Target, a DUF3658 domain-containing protein from Pantoea: MMNFKTSIDIDEATCQEMILKECTHEWTSVTYIVADVMTETLEKYGKMEGDLAIEERLKYLASIGLIEIDDPSQRYGRYNVRLSKAYRTK

Starting design, a 75-residue minibinder: SLADAIAYKKSVEAKLERAPRIEKRKLKEASSEEEKEEIREEIRGIIVLLIESLIDYLEDKVGMSYEEFIEIINQ

Predicted structure:
């Protein structure tokens, strides 16, 4: 079930870890990253986390410098993201 | 119109409920991690397609951003 809400049902740190795991250093559409996290939450918890709740966590990660957004003026679904060069996934 | 947007969103939700459940069953039956990853890619593709189609519909036919729409229906 897809949640179109701005709050998160799963732990925020867990959501952030999932986002960082799915991101690479290559520019990727935000909708692909969000969909990857939704797929993981479906597999682990039996339901999909809300796409805007995941985006809110992604924007938080960008605000603290772990993720880069290519055009922060763009609406949801219209921008690309990648891991900051300072962040290493190992 | 807003009523048309709500109807379209409900159609998207119905598809999102059915398709991921079918793909989840395939994940449990998969025999290898490579097969599981292919199924996860299918699930992601379905989700991306449905999200992007809703965004496009709202912008093109309703003249409304996705964020505006979600704010309105979640009041």
């Amino acid at each position: 079930m897809m949640n179109f809400k701005t709050s998160i049902d799963i732990d925020e740190a867990t959501c952030q870890e999932m986002i960082l795991k799915e991101c690479t250093h290559e520019w990727t559409s935000v909708t692909y990253i969000v969909a990857d996290v939704m797929t993981e939450t479906l597999e682990k918890y039996g339901k999909m986390e809300g796409d805007l709740a995941i985006e809110e966590r992604l924007k938080y990660l960008a605000s603290i410098g772990l993720i880069e957004i290519d055009d922060p003026s763009q609406r949801y679904g219209r921008y690309n993201v990648r891991l900051s060069k300072a962040y290493r996934t190992k | 119109s807003l009523a048309d947007a709500i109807a379209y969103k409900k159609s998207v939700e119905a598809k999102l409920e059915r398709a991921p459940r079918i793909e989840k069953r395939k994940l449990k039956e998969a025999s290898s991690e490579e097969e599981k990853e292919e199924i996860r890619e299918e699930i992601r593709g379905i989700i991306v397609l449905l999200i992007e189609s809703l965004i496009d519909y709202l912008e093109d036919k309703v003249g409304m951003s996705y964020e505006e729409f979600i704010e309105i229906i979640n009041q």

The site spans a helical face of the target, including Tyr32, Asp36, Thr39, Leu52 and Glu55, and loops bearing Phe4, Met48, Arg75, Tyr76 and Arg78. All structures and outcomes here are computed predictions, not laboratory measurements. Each step edits the binder and is compared with the reference, the best design so far.

What happens on changing arginine 44 to lysine, where the arginine, in the binder's second helix, forms a salt bridge with the target's Asp36? Predicted binding is about the same, so the starting design remains the reference. Lysine keeps the bridge and also touches the target's Thr39, suggesting that either long, positive side chain can serve.

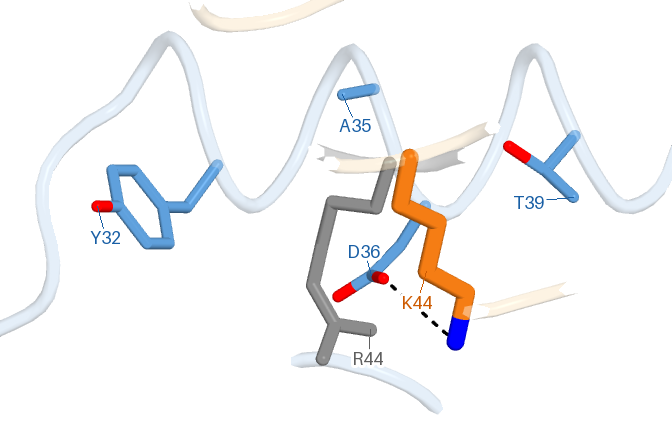
Arginine 44 to lysine near the target's Asp36 and Thr39, with the old side chain gray, the new one orange and target residues blue. Dashes in these pictures mark polar contacts in a single prediction; some don't hold up in repeat predictions, and the text doesn't count them.

How does the same Asp36 contact respond to changing arginine 44 to asparagine? This variant is expected to be a much weaker binder and is dropped. It has no reliably predicted placement on the target, so its contacts cannot be read. Asparagine is short and neutral, and probably cannot replace the charge pairing that arginine and lysine provide.

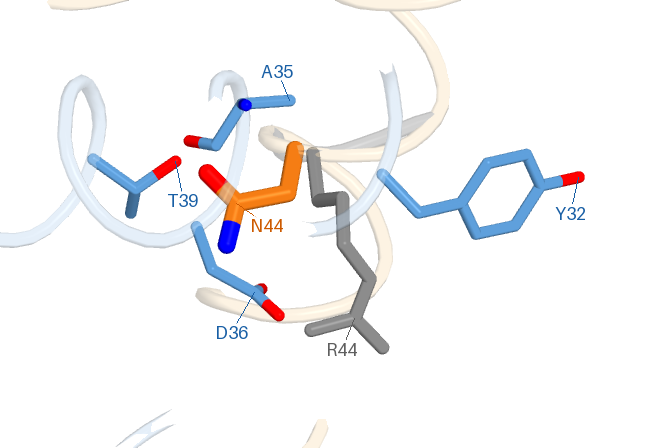
Arginine 44 to asparagine, laid onto the earlier design's pose near the target's Asp36 and Thr39.

What follows from arginine 40 to threonine together with aspartate 56 to lysine? In the second helix, the old residues form salt bridges with the target's Glu43 and Arg78, respectively. Expected binding hardly changes, and the reference stays. Neither new residue holds a steady contact, so these bridges appear dispensable, perhaps because water competes for the charges or small shifts elsewhere compensate.

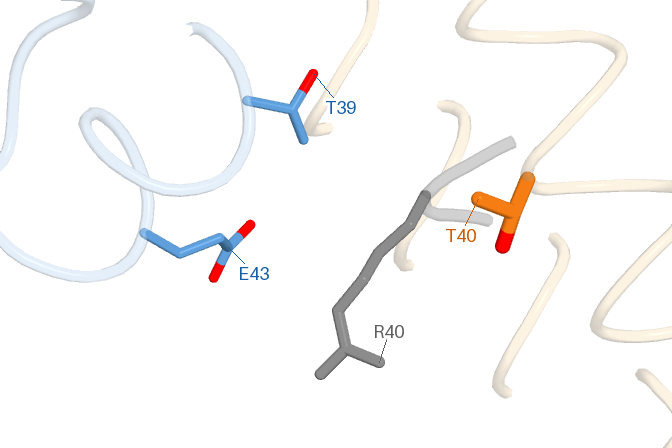
Arginine 40 to threonine beside the target's Thr39 and Glu43.

What about lysine 9 to phenylalanine with isoleucine 43 to phenylalanine? The lysine, in the first helix, rests against the target's Phe4, and the isoleucine, in the second, against its Thr39. The pair is expected to bind about as well as the reference and is not kept. The ring at 43 extends to the target's Leu42, while the ring at 9 finds no lasting partner, so a gain and a loss may cancel.

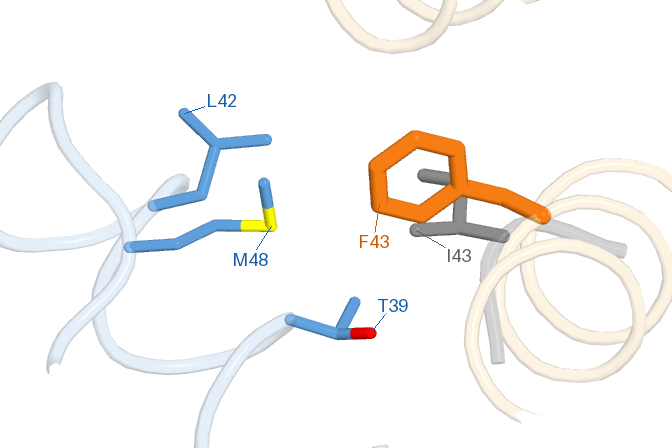
Isoleucine 43 to phenylalanine near the target's Thr39, Leu42 and Met48.

Does changing glutamate 59 to asparagine matter, given that this second-helix acid pairs with the target's Arg75 and Arg78? The prediction is essentially unchanged, as is the reference. Asparagine trades the salt bridges for a hydrogen bond to Arg75, so a neutral polar partner seems sufficient.

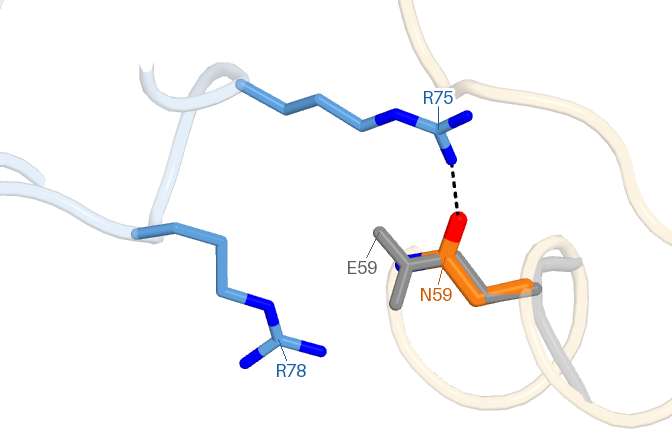
Glutamate 59 to asparagine facing the target's Arg75 and Arg78.

How does the design fare with serine 65 to threonine and glutamate 67 to lysine? The serine, in a loop, grazes the target's Arg75. The glutamate, in the third helix, hydrogen-bonds to the backbone of the target's Tyr76 and lies near its Glu55. The result is expected to be a stronger binder and becomes the reference. Thr65 settles against Arg75, and Lys67 forms a salt bridge with Glu55, although it also approaches the target's positive Lys59. Turning repulsion into attraction is a plausible explanation, but neither edit is tested alone.

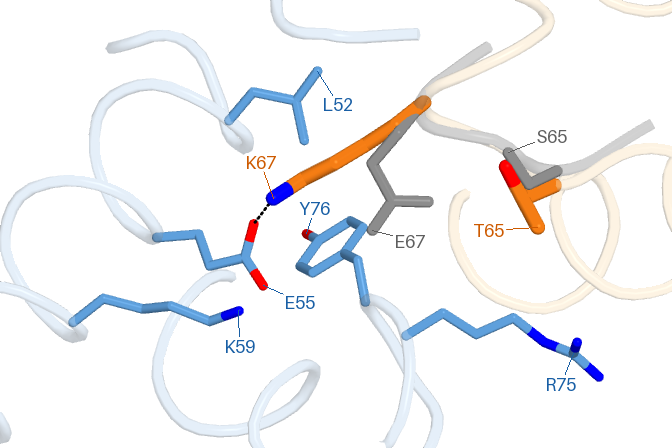
Glutamate 67 to lysine and serine 65 to threonine near the target's Glu55, Lys59, Arg75 and Tyr76.

What comes of arginine 44 to lysine when paired with isoleucine 55 to leucine? Here the arginine bridges to the target's Asp36 and hydrogen-bonds to its Tyr32, while the isoleucine, also in the second helix, leans on its Tyr76. A weaker binder is expected, and both edits are discarded. Lys44 keeps the bridge but not the hydrogen bond, and Leu55 still meets Tyr76. Since lysine was tolerated earlier, leucine's different branching may be responsible, but the reference has changed since then.

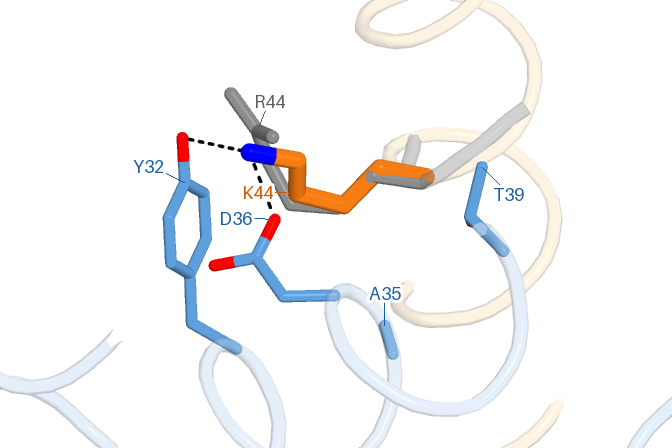
Arginine 44 to lysine among the target's Tyr32, Ala35, Asp36 and Thr39.

What is the effect of lysine 9 to tyrosine, now that the lysine only brushes the target's Met1 and Phe4? Binding is predicted to stay level, and the edit is set aside. The tyrosine ring lies against Phe4, a reasonable aromatic pairing that apparently adds too little in this design.

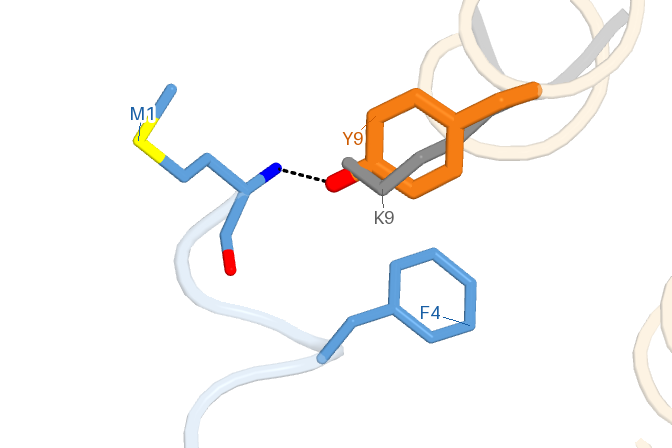
Lysine 9 to tyrosine beside the target's Met1 and Phe4.

Where do glutamate 13 to arginine and glutamate 59 to tyrosine lead? The former glutamate, in the first helix, touches the target's Met1 and Phe4, and the latter pairs with its Arg75 and Arg78. This design is expected to be a weaker binder, so the reference stands. Arg13 has no steady partner, and Tyr59 lies against Arg75 without salt bridges. Asparagine gave up those bridges at no evident cost, so the lost contacts at 13 or the bulk at 59 are likelier causes.

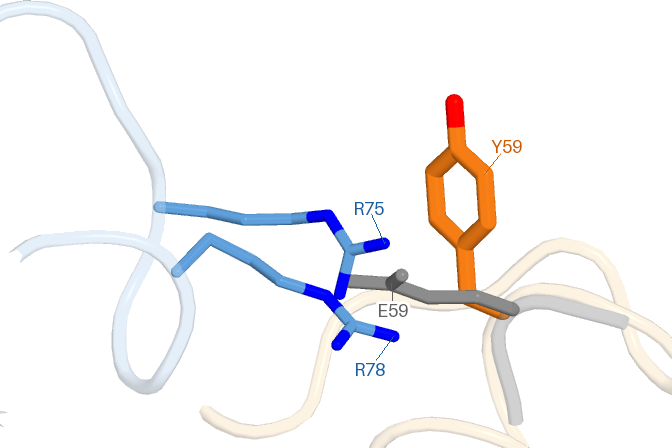
Glutamate 59 to tyrosine near the target's Arg75 and Arg78.

What does leucine 16 to isoleucine do, where the first-helix leucine nestles against the target's Met2 and Met48? The variant is expected to be a weaker binder and is not carried forward. Isoleucine touches the same methionines, so local contacts do not explain the result. Branching next to the backbone may suit the helix less well, and the binder's Glu52 also loses its hydrogen bond to the target's Thr31.

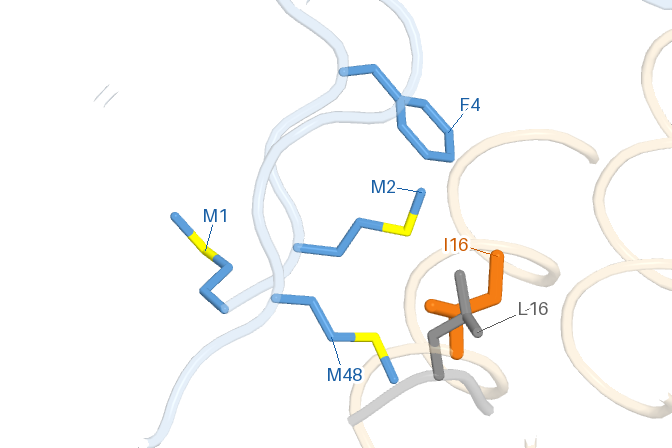
Leucine 16 to isoleucine near the target's Met2, Phe4 and Met48.

And proline 20 to alanine, at a first-helix position touching the target's Leu42? Here a stronger binder is expected, and it takes over as the reference. Alanine keeps the Leu42 contact, while the binder's Val12 now reaches the target's Phe4 and its Ile51 meets the target's Met38 and Tyr76. Proline interrupts a helix's backbone hydrogen bonding, so alanine probably lets the helix sit more favorably.

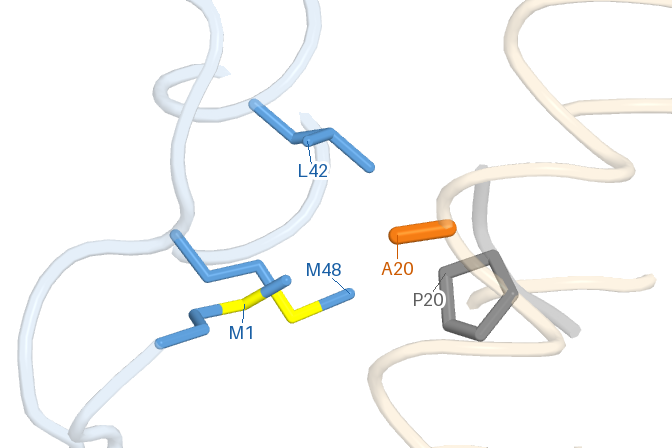
Proline 20 to alanine near the target's Leu42 and Met48.

Does side-chain length count in glutamate 59 to aspartate, opposite the target's Arg75 and Arg78? Expected binding is much as before, and glutamate stays. The shorter acid still bridges to both arginines, whose flexible side chains can presumably adjust.

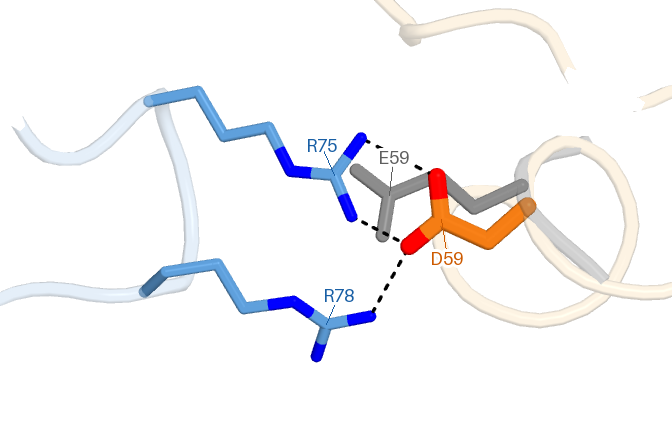
Glutamate 59 to aspartate facing the target's Arg75 and Arg78.

What results from glutamate 13 to glutamine with isoleucine 51 to tyrosine? The glutamate touches the target's Phe4, and the second-helix isoleucine its Met38 and Tyr76. Together they are expected to make a weaker binder, and neither is retained. Gln13 adds a hydrogen bond to the backbone of the target's Met2, while Tyr51 leaves Tyr76 and contacts the target's Phe4, Met38 and Asp51. The large ring may crowd this spot, though its effect cannot be separated from glutamine's.

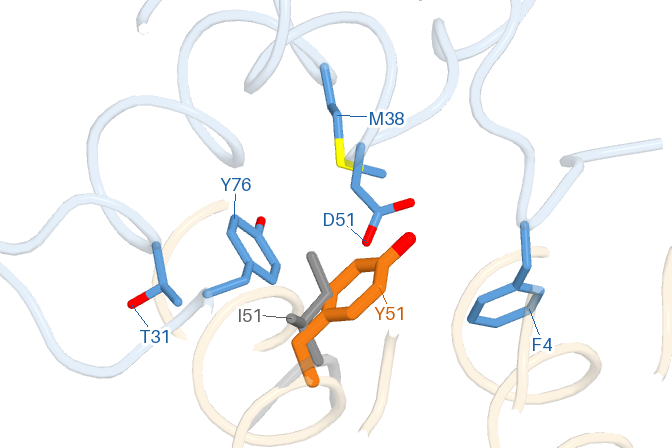
Isoleucine 51 to tyrosine among the target's Phe4, Met38, Asp51 and Tyr76.

How do lysine 9 to tyrosine and isoleucine 43 to phenylalanine behave together? At this point the lysine touches the target's Phe4, and the isoleucine its Thr39 and Met48. The combination is expected to be a stronger binder and is the new reference. Tyr9 lies against the target's Met2 and Phe4 and hydrogen-bonds to the backbone of its Asn3, while Phe43 adds the target's Leu42 to its partners. Both edits appeared in earlier steps that made no difference, so the gain may depend on their pairing or on the intervening alanine at 20.

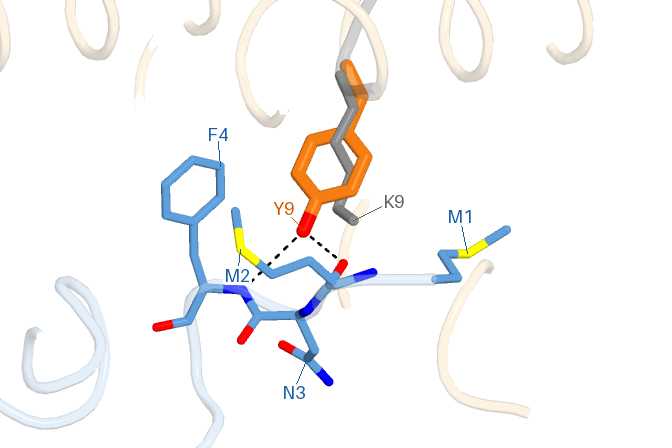
Lysine 9 to tyrosine beside the target's Met1, Met2, Asn3 and Phe4.

What happens with glutamate 23 to threonine and isoleucine 51 to threonine? The first-helix glutamate skims the target's Thr39 and Leu42, and the isoleucine now presses on its Thr31, Asp51 and Tyr76. This pair is expected to yield a stronger binder, which replaces the reference. Thr23 rests on Leu42, Thr51 draws back to light contact, and the binder's Ile70 regains the target's Phe4. Removing a charge beside leucine could help, as could a smaller, more polar side chain beside aspartate, but the edits are not separated.

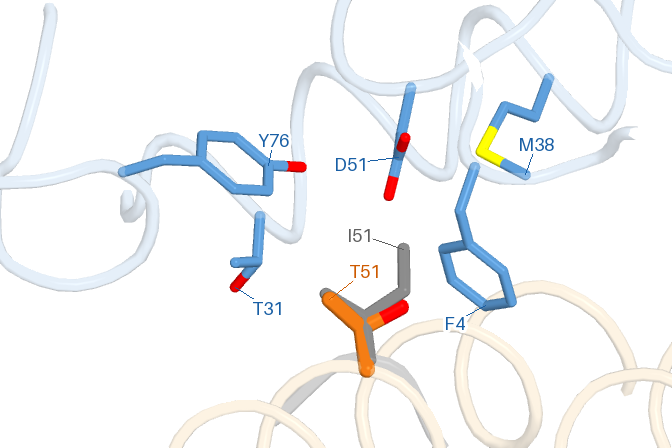
Isoleucine 51 to threonine near the target's Thr31, Asp51 and Tyr76.

What does glutamate 17 to tyrosine change, where the first-helix glutamate only just reaches the target's Met1 and Met2? No real difference in binding is predicted, and the reference is kept. Tyrosine does lie against Met2, but contact with a probably mobile chain end may be worth little.

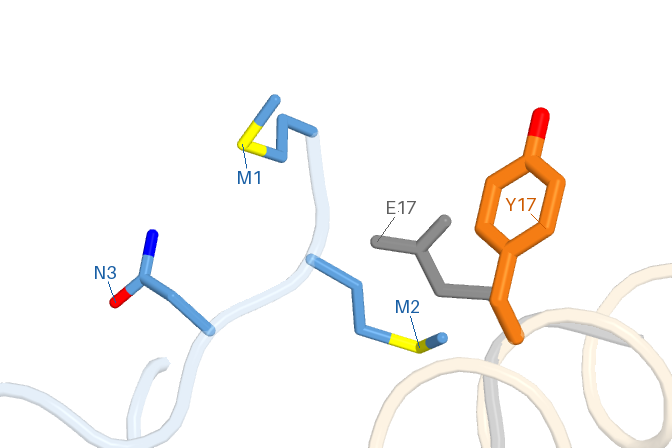
Glutamate 17 to tyrosine near the target's Met1, Met2 and Asn3.

The best design overall carries Tyr9, Ala20, Thr23, Phe43, Thr51, Thr65 and Lys67. It is expected to be a much stronger binder than the start, and its interface is predicted with confidence.

Its sequence is: SLADAIAYYKSVEAKLERAARITKRKLKEASSEEEKEEIREEFRGIIVLLTESLIDYLEDKVGMTYKEFIEIINQ

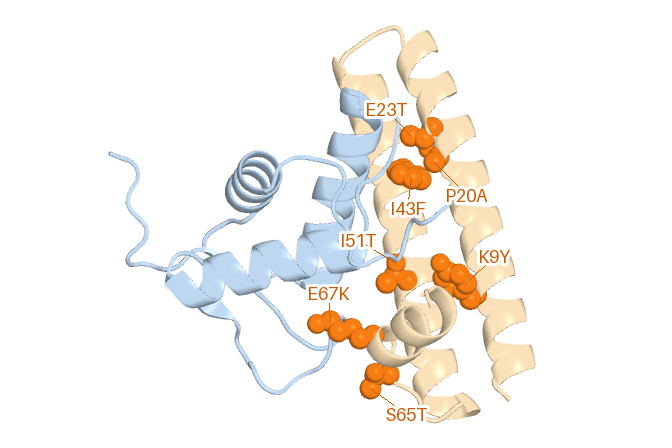
The final complex, with the target pale blue, the binder pale orange and side chains that differ from the start as orange spheres.

For this target, the predictions favor a long, positive side chain at binder position 44, facing the target's Asp36. They also favor leucine at 16 against the target's Met48 and alanine at 20 beside its Leu42. On the evidence of paired edits, they favor tyrosine at 9 by the target's Phe4, phenylalanine at 43 over its Thr39, Leu42 and Met48, lysine at 67 opposite its Glu55, and threonine at 23, 51 and 65. The binder's Ile47, Val48, Tyr66 and Ile70 supply further nonpolar contact, though they are never varied.

Position 59 accepts glutamate, aspartate or asparagine, and the salt bridges from 40 and 56 appear optional. The predictions argue against asparagine at 44, isoleucine at 16 and proline at 20. Less certainly, because the edits come in pairs, they disfavor tyrosine at 51 or 59, leucine at 55, arginine or glutamine at 13, and an acid at 67.